Q: Which surface of the target, Mini-ribonuclease 3 from Bacillota, does this nanobody cover? These are the starting sequences.

Target: MDNQSLEPRGIKPEESPSLVLAYIGDAVYELAVREYLVQRGMVKVNQLHRTAVKYVRAGAQAKALFSLEDKLSEEEMAVVRRGRNAKSGTPPKGACVLEYRHATALEALIGYLYFKERHERVREIISMAVNEISRQ

Nanobody: QVQLQESGGGLVQAGGSLRLSCAASGTISRIYSSGWYRQAPGKEREFVATIFDDGNTNYADSVKGRFTISRDNAKNTVYLQMNSLKPEDTAVYYCAVLARSGDVNLYWGQGTQVTVSS

A model of the two together, with the target as the first chain:
Amino acid sequence: MDNQSLEPRGIKPEESPSLVLAYIGDAVYELAVREYLVQRGMVKVNQLHRTAVKYVRAGAQAKALFSLEDKLSEEEMAVVRRGRNAKSGTPPKGACVLEYRHATALEALIGYLYFKERHERVREIISMAVNEISRQ
Amino acid sequence: QVQLQESGGGLVQAGGSLRLSCAASGTISRIYSSGWYRQAPGKEREFVATIFDDGNTNYADSVKGRFTISRDNAKNTVYLQMNSLKPEDTAVYYCAVLARSGDVNLYWGQGTQVTVSS
């Protein structure tokens, strides 16, 4: 049975804190990266983990965001700016602080679009990010 | 291509002050963030301070209240004002800049020695 009527309500991403959006976007992005790697035939879990780090680390996400900026709508750029300006706690160990806030902004954008149920756009943004990171 | 030129290091007595400068030059279309790291002998490089393109700053706990990062956008220069220096602040200080020069890259300076004597 299709349970579309059971979807959670009440969170409007325009009203959500940027760090909450980034929290969700982090998971969405990492899932997509893992799917991408599995679809390319990678089946050893330790190899998957090591390769996934290339895509999910703050530096890679920051570079991906900067490559996308001229392809974002005004609405999307507003989300990015809000995410970049959000105060965050201590960066994860090993993360470059210069890059971390920009990585958070990319994740906030993905979380925003995910809550807006703009799933085709989520796939497009993540595909462009993955392609940019792979090119490097 | 981006080149970073650090200056302002040296020897200073405990309790003293130094001001480090890092001038970025070359083909720069945008700077996204700038900062300082340091590395003492036998230790890993550690974060000191960052300033982002929106003006927000972040500091390591060990330097809060004593160090101030600032920036002159017209000169593409980032500064670290270091007050109340302690012998444990002795390290090579590295400037880091996240910038677009065609592609976006993280650029590092060659480092400047800061030595704080008792």

A: It covers a largely helical patch, where the target's F66, V97 and L98 offer hydrophobic surface among charged residues such as E69, R84, E99 and R101. Numbering is sequential along each chain, without an antibody scheme. All structures and binding changes here are computed, not measured.

Q: The binder's S34, in CDR1, only grazes target L98. Is the S34A variant predicted to be a stronger or weaker binder than the starting design?

A: Neither, about on par. Alanine grazes the same leucine, so the hydroxyl seems to add little here. The starting sequence remains the working design.

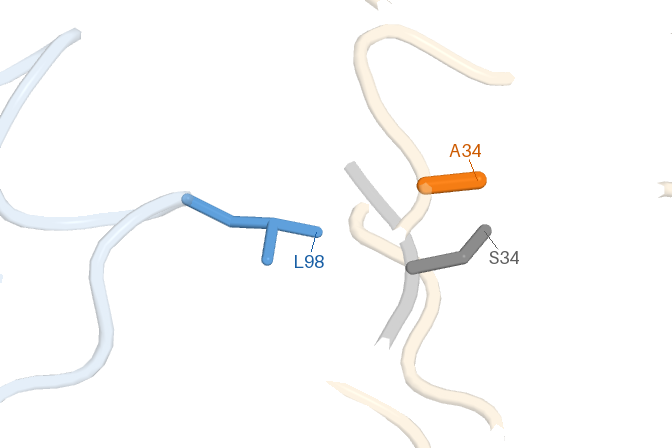
S34A beside target L98, with the old side chain gray, the new one orange and target residues blue. The close-ups each come from a single predicted structure, whose polar contacts are dashed; the text counts only contacts that most of the models share.

Q: Binder S33 rests against target L98 and hydrogen-bonds to its backbone. With S33D as the only difference, would predicted binding stay the same?

A: No, it would fall sharply, and no reliable binding pose emerges. A carboxylate cannot donate a hydrogen bond as serine does, and is probably costly to bury against leucine.

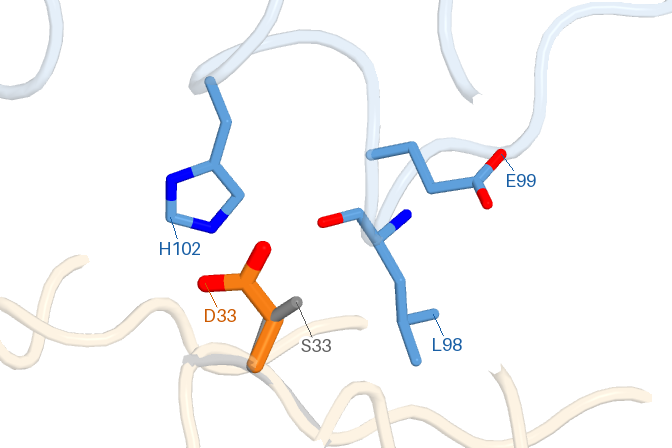
S33D laid onto the earlier design's pose, with target L98, E99 and H102.

Q: In CDR2, binder T50 also lies against target L98. What is the predicted verdict on T50V?

A: Beneficial, so it enters the working design. Valine touches both V97 and L98 of the target, and binder A96 now reaches that leucine too. Replacing a hydroxyl with a methyl likely suits this greasy spot. The gain comes even though binder R100 loses its hydrogen bond to the target's F66 backbone, and binder D103 leaves both an attraction to target R135 and a repulsion from E132.

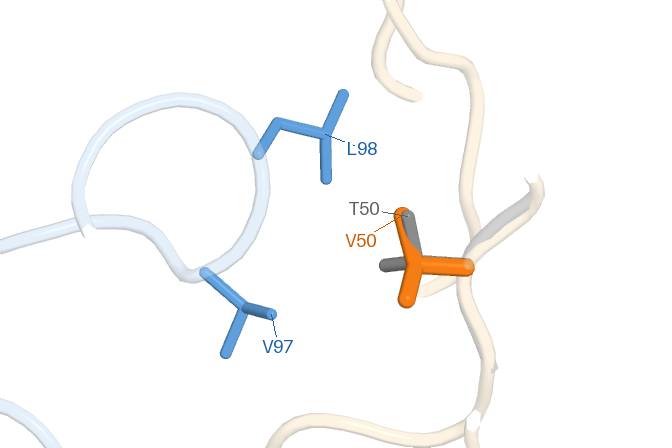
T50V with target V97 and L98, the old binder laid onto the new pose.

Q: Binder N56, in CDR2, sits against target N85. Is the N56D variant predicted to bind more strongly?

A: No, it appears comparable, and is not kept. Aspartate forms salt bridges with target K87 and R101, while binder L106 loses contact with target E99. The new ion pairs may only repay the cost of pulling water off the charges.

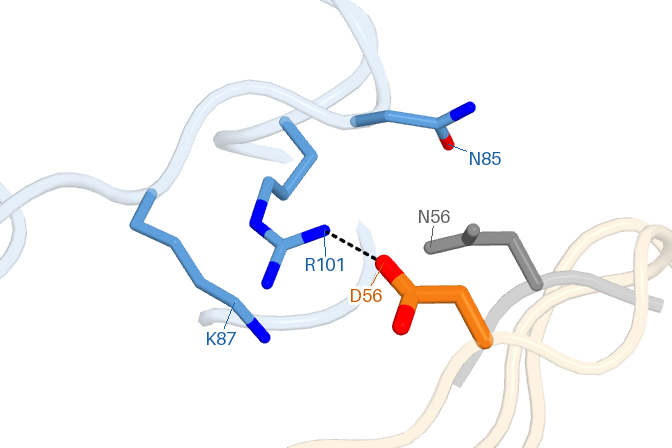
N56D with target N85, K87 and R101.

Q: Binder D53, in the same loop, forms a salt bridge with target R84. Is D53Y predicted to be the better binder?

A: No, it is predicted worse. Tyrosine lies against R84 and hydrogen-bonds to it, but a bulky neutral ring may suit the arginine's surroundings less well than an acid.

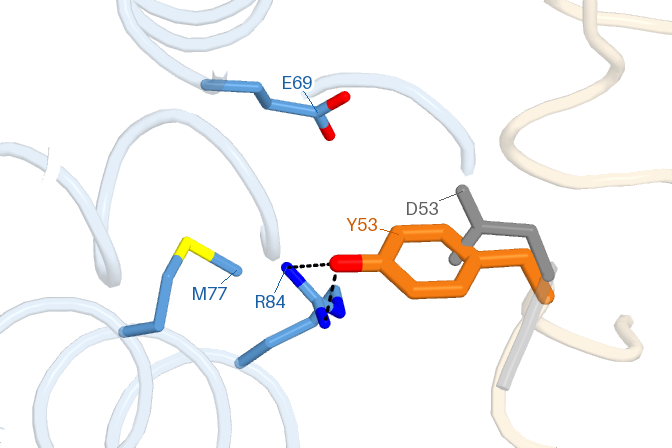
D53Y with target E69, M77 and R84.

Q: The binder's own L98, in CDR3, nestles against target F66, L98 and E99. Where does L98K stand against the working design in predicted binding?

A: Far behind, with no dependable pose. Although lysine could in principle pair with target E99, it probably puts a charge where the two hydrophobic residues need a nonpolar partner.

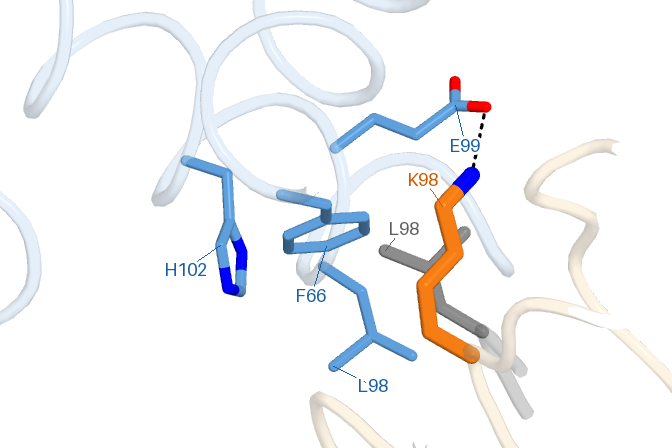
Binder L98K with target F66, L98, E99 and H102.

Q: Binder F52, in CDR2, lies against target R84, R101 and H102. Is F52L expected to be stronger or weaker?

A: Neither, about level, so phenylalanine stays. Leucine keeps both arginines but misses H102, and the binder's D53 salt bridge and L106 contact with target E99 disappear. A nonpolar side chain seems sufficient here, even without a ring.

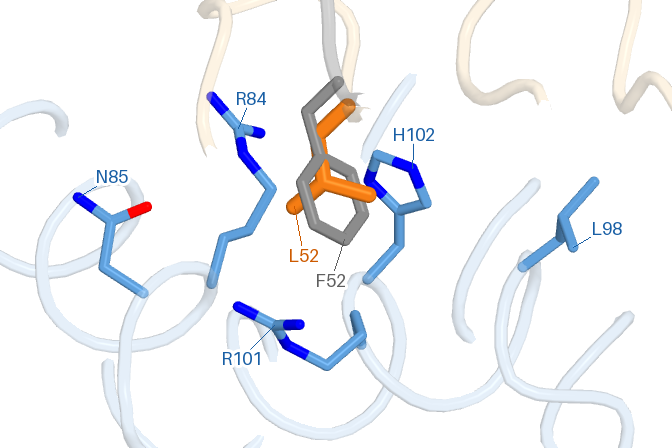
F52L with target R84, N85, L98, R101 and H102.

Q: If that same phenylalanine becomes histidine, F52H, would predicted binding hold steady?

A: No, it would decrease. Histidine keeps only target R84. Binder D54 and N58 gain hydrogen bonds to target N85 and R101, but S33 loses its bond to the target's L98 backbone, V50 leaves target V97, and A96 leaves target L98. The smaller, more polar ring appears to unsettle the hydrophobic center.

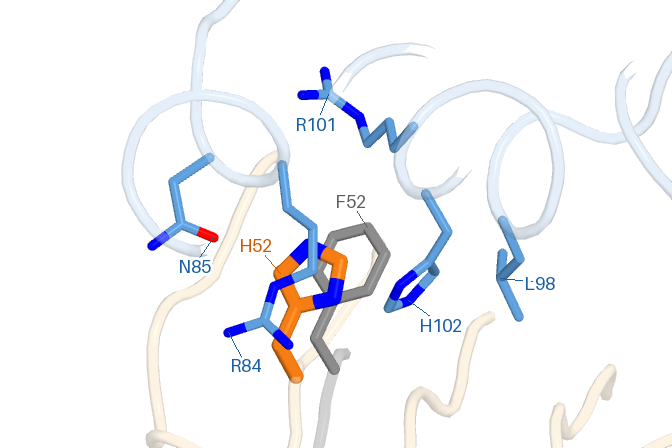
F52H with target R84, N85, L98, R101 and H102.

Q: Back to binder S33, which touches target L98 and bonds to its backbone. How do the predictions judge S33Y?

A: Severely detrimental, with no trustworthy pose. Tyrosine has a hydroxyl, but at the far end of a large ring that probably cannot fit where serine does.

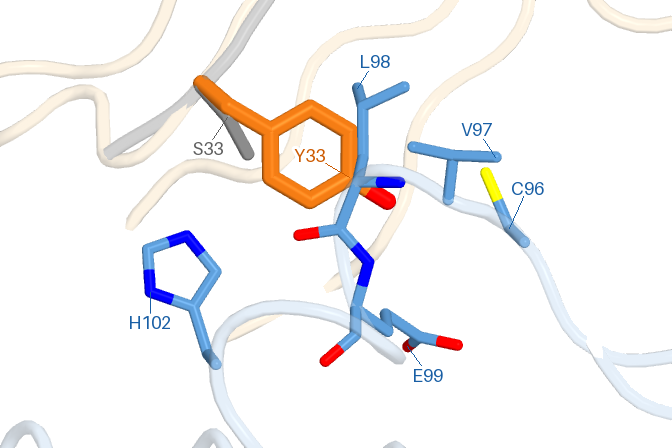
S33Y laid onto the earlier design's pose, with target C96, V97, L98, E99 and H102.

Q: Binder R30, in CDR1, makes a salt bridge with target E69. Does R30N raise predicted binding?

A: No, it looks comparable, and arginine stays. Asparagine makes no lasting contact with the target, which suggests that the salt bridge contributes little.

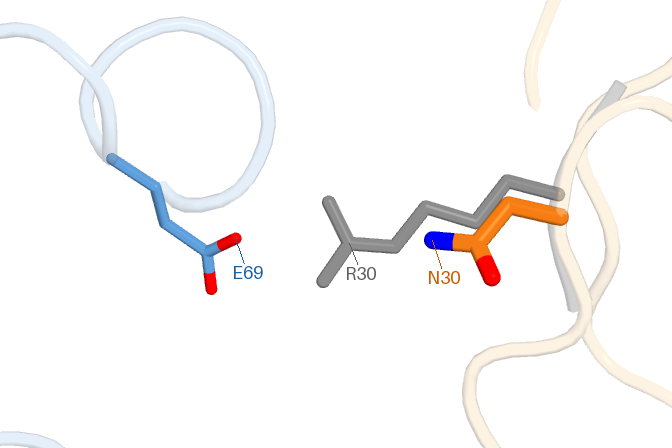
R30N with target E69.

Q: Binder S34 still just brushes target L98. Is S34T predicted to be the better binder?

A: No, it is predicted worse. Threonine makes the same light contact, and binder A96 loses its hold on that leucine. Branching near the backbone might disturb the local fit, but the contacts do not establish a cause.

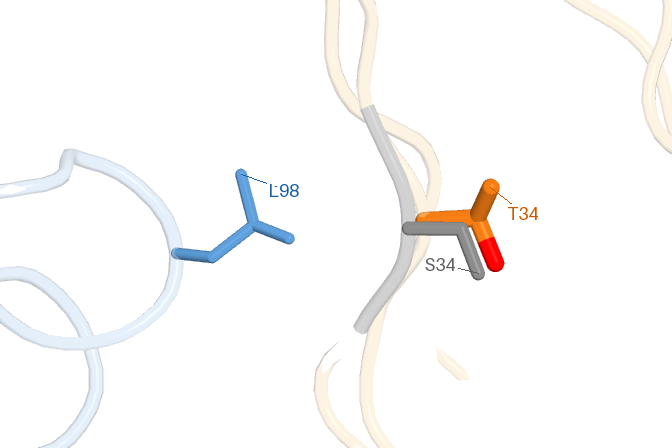
S34T with target L98.

Q: And where do the predictions place S34K, which replaces that lightly touching serine with lysine?

A: Level with the working design, which stays as it is. Lysine also skims target L98, and the binder's A96 contact goes again, so that loss alone cannot explain the threonine result.

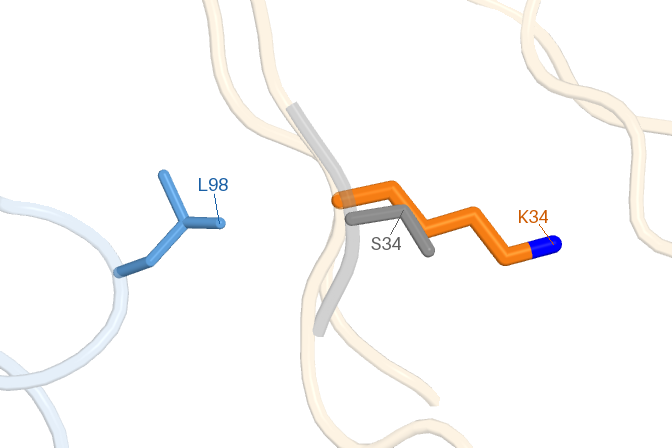
S34K with target L98.

Q: S34A returns, now alongside V50, with the serine still grazing target L98. Is it predicted stronger or weaker than the working design?

A: Stronger, and it is carried forward. Alanine hardly touches the leucine and binder A96 loses its contact, so the contacts do not explain the gain. The same mutation was neutral beside T50. It may prefer the more hydrophobic setting, though variation between predictions could also contribute.

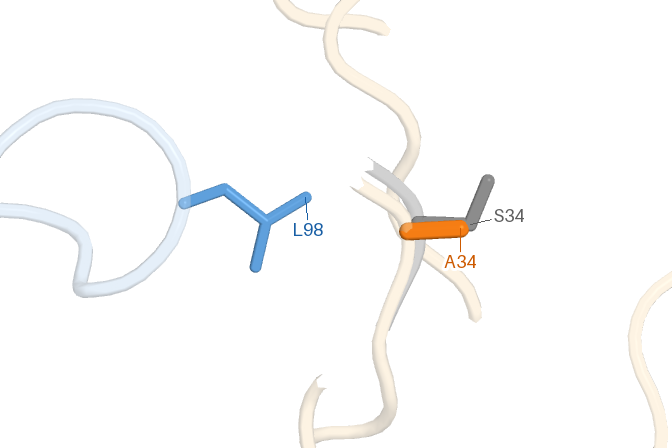
S34A with target L98.

Q: Binder A34 has only that glancing contact with target L98. Would A34F leave predicted binding unchanged?

A: No, it would drop steeply. Phenylalanine itself still only skims the leucine, but binder S33 loses hydrogen bonds to the target's L98 backbone and H102, and V50 leaves target V97. New bonds from binder Y32 to target E69 and from R100 to the F66 backbone do not compensate. A rigid ring probably displaces its neighbors in a way flexible lysine can avoid.

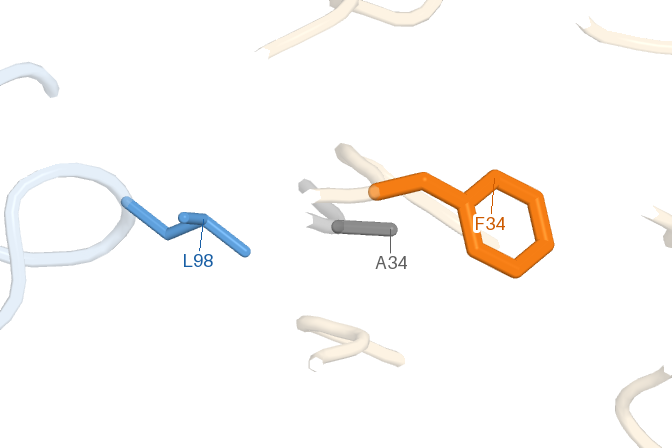
A34F with target L98.

Q: Binder S33 now bonds to target H102, besides touching L98 and bonding to its backbone. What is the computed verdict on S33F?

A: Strongly detrimental, again without a credible pose. Phenylalanine can make neither bond. Aspartate, tyrosine and phenylalanine all fare badly, suggesting a tight site suited to a small hydrogen-bond donor.

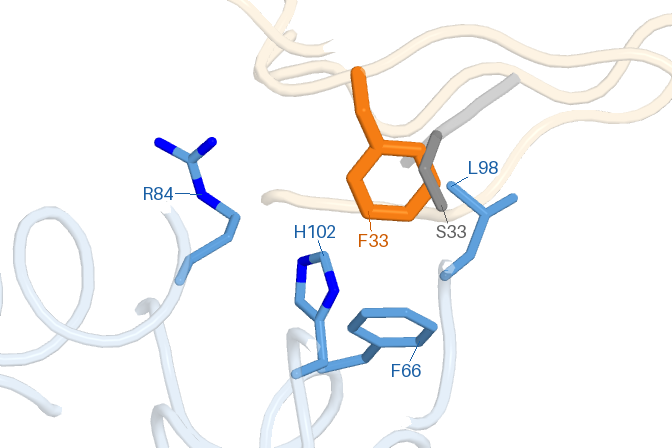
S33F with target F66, R84, L98 and H102.

Q: Binder V104, in CDR3, leans on target F66. Is V104L predicted to bind more tightly?

A: No, it appears weaker. Leucine touches target K63 as well as F66, so lost contact is not the explanation. Valine's compact shape may simply fit better.

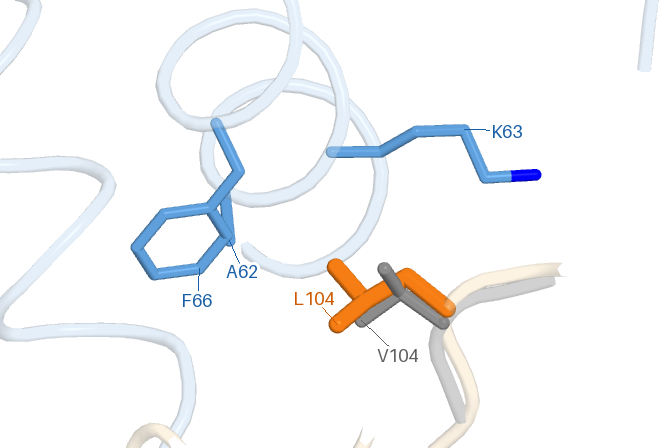
V104L with target A62, K63 and F66.

Q: The binder's V97, also in CDR3, makes only marginal contact with target L98. Does V97S come out as the better binder?

A: No, it is predicted comparable, and valine stays. Serine is just as marginal, so this side chain probably does little at the interface.

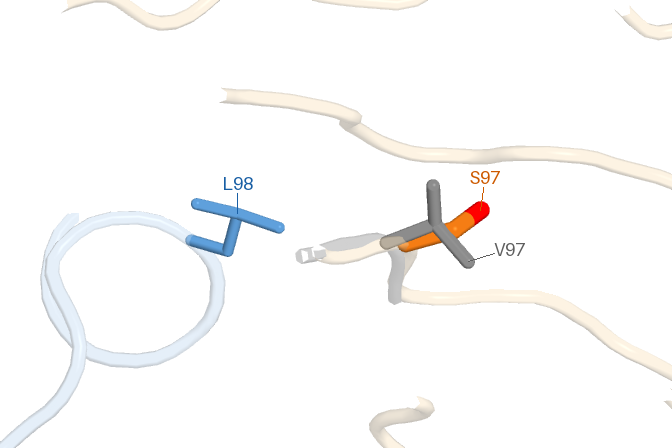
Binder V97S with target L98.

Q: Binder D53 still pairs with target R84. Where does D53E stand relative to the working design in predicted binding?

A: Ahead, and it is kept. Glutamate makes no persistent target contact, so the contacts leave the gain unexplained. A salt bridge from this position is evidently unnecessary, and the contrast with tyrosine may reflect a preference for negative charge or less bulk.

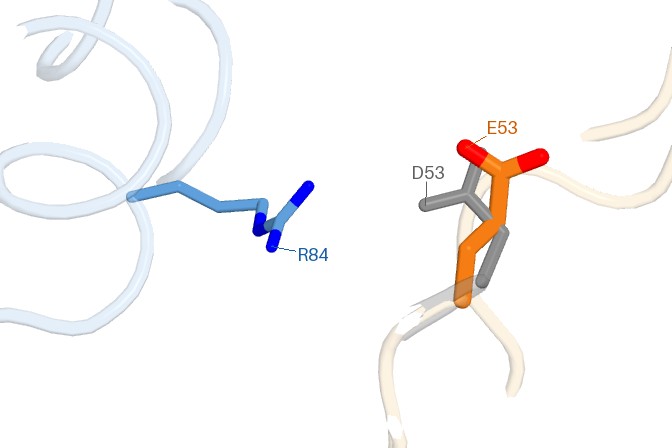
D53E with target R84.

Q: Which design is best overall?

A: The one carrying S34A+T50V+D53E. It is predicted to bind far better than the start, with a confidently modelled interface.

Final sequence: QVQLQESGGGLVQAGGSLRLSCAASGTISRIYSAGWYRQAPGKEREFVAVIFEDGNTNYADSVKGRFTISRDNAKNTVYLQMNSLKPEDTAVYYCAVLARSGDVNLYWGQGTQVTVSS

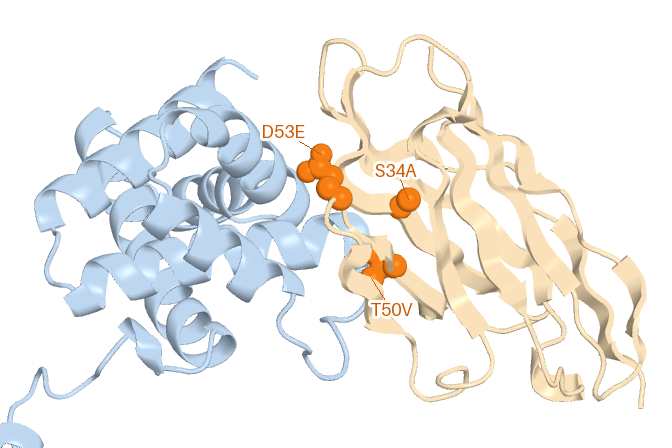
The whole final complex, with the target pale blue, the binder pale orange and the side chains that differ from the start as orange spheres.

Q: What does this target want from a binder?

A: The predictions favor nonpolar cover for the target's F66, V97 and L98. Binder V50 and L98 supply it, with compact V104 and Y32 against F66. In the framework, binder F47 touches target V97 and Y37 bonds to its backbone, though Y32, Y37 and F47 are untested by mutation. Binder position 33 favors serine, bonding to the target's L98 backbone and H102. Position 34 does best with alanine once V50 is present, and position 52 favors phenylalanine or leucine against target R84 and R101.

Individual salt bridges seem to matter less. Removing the one at binder position 30 or adding some at 56 changes little, and glutamate is favored at 53 without one, while binder D54 pairs with target R84 in the final design. The predictions argue most strongly against aspartate or aromatic rings at binder position 33, phenylalanine at 34 and lysine at 98. They also disfavor threonine at 34, histidine at 52, tyrosine at 53 and leucine at 104.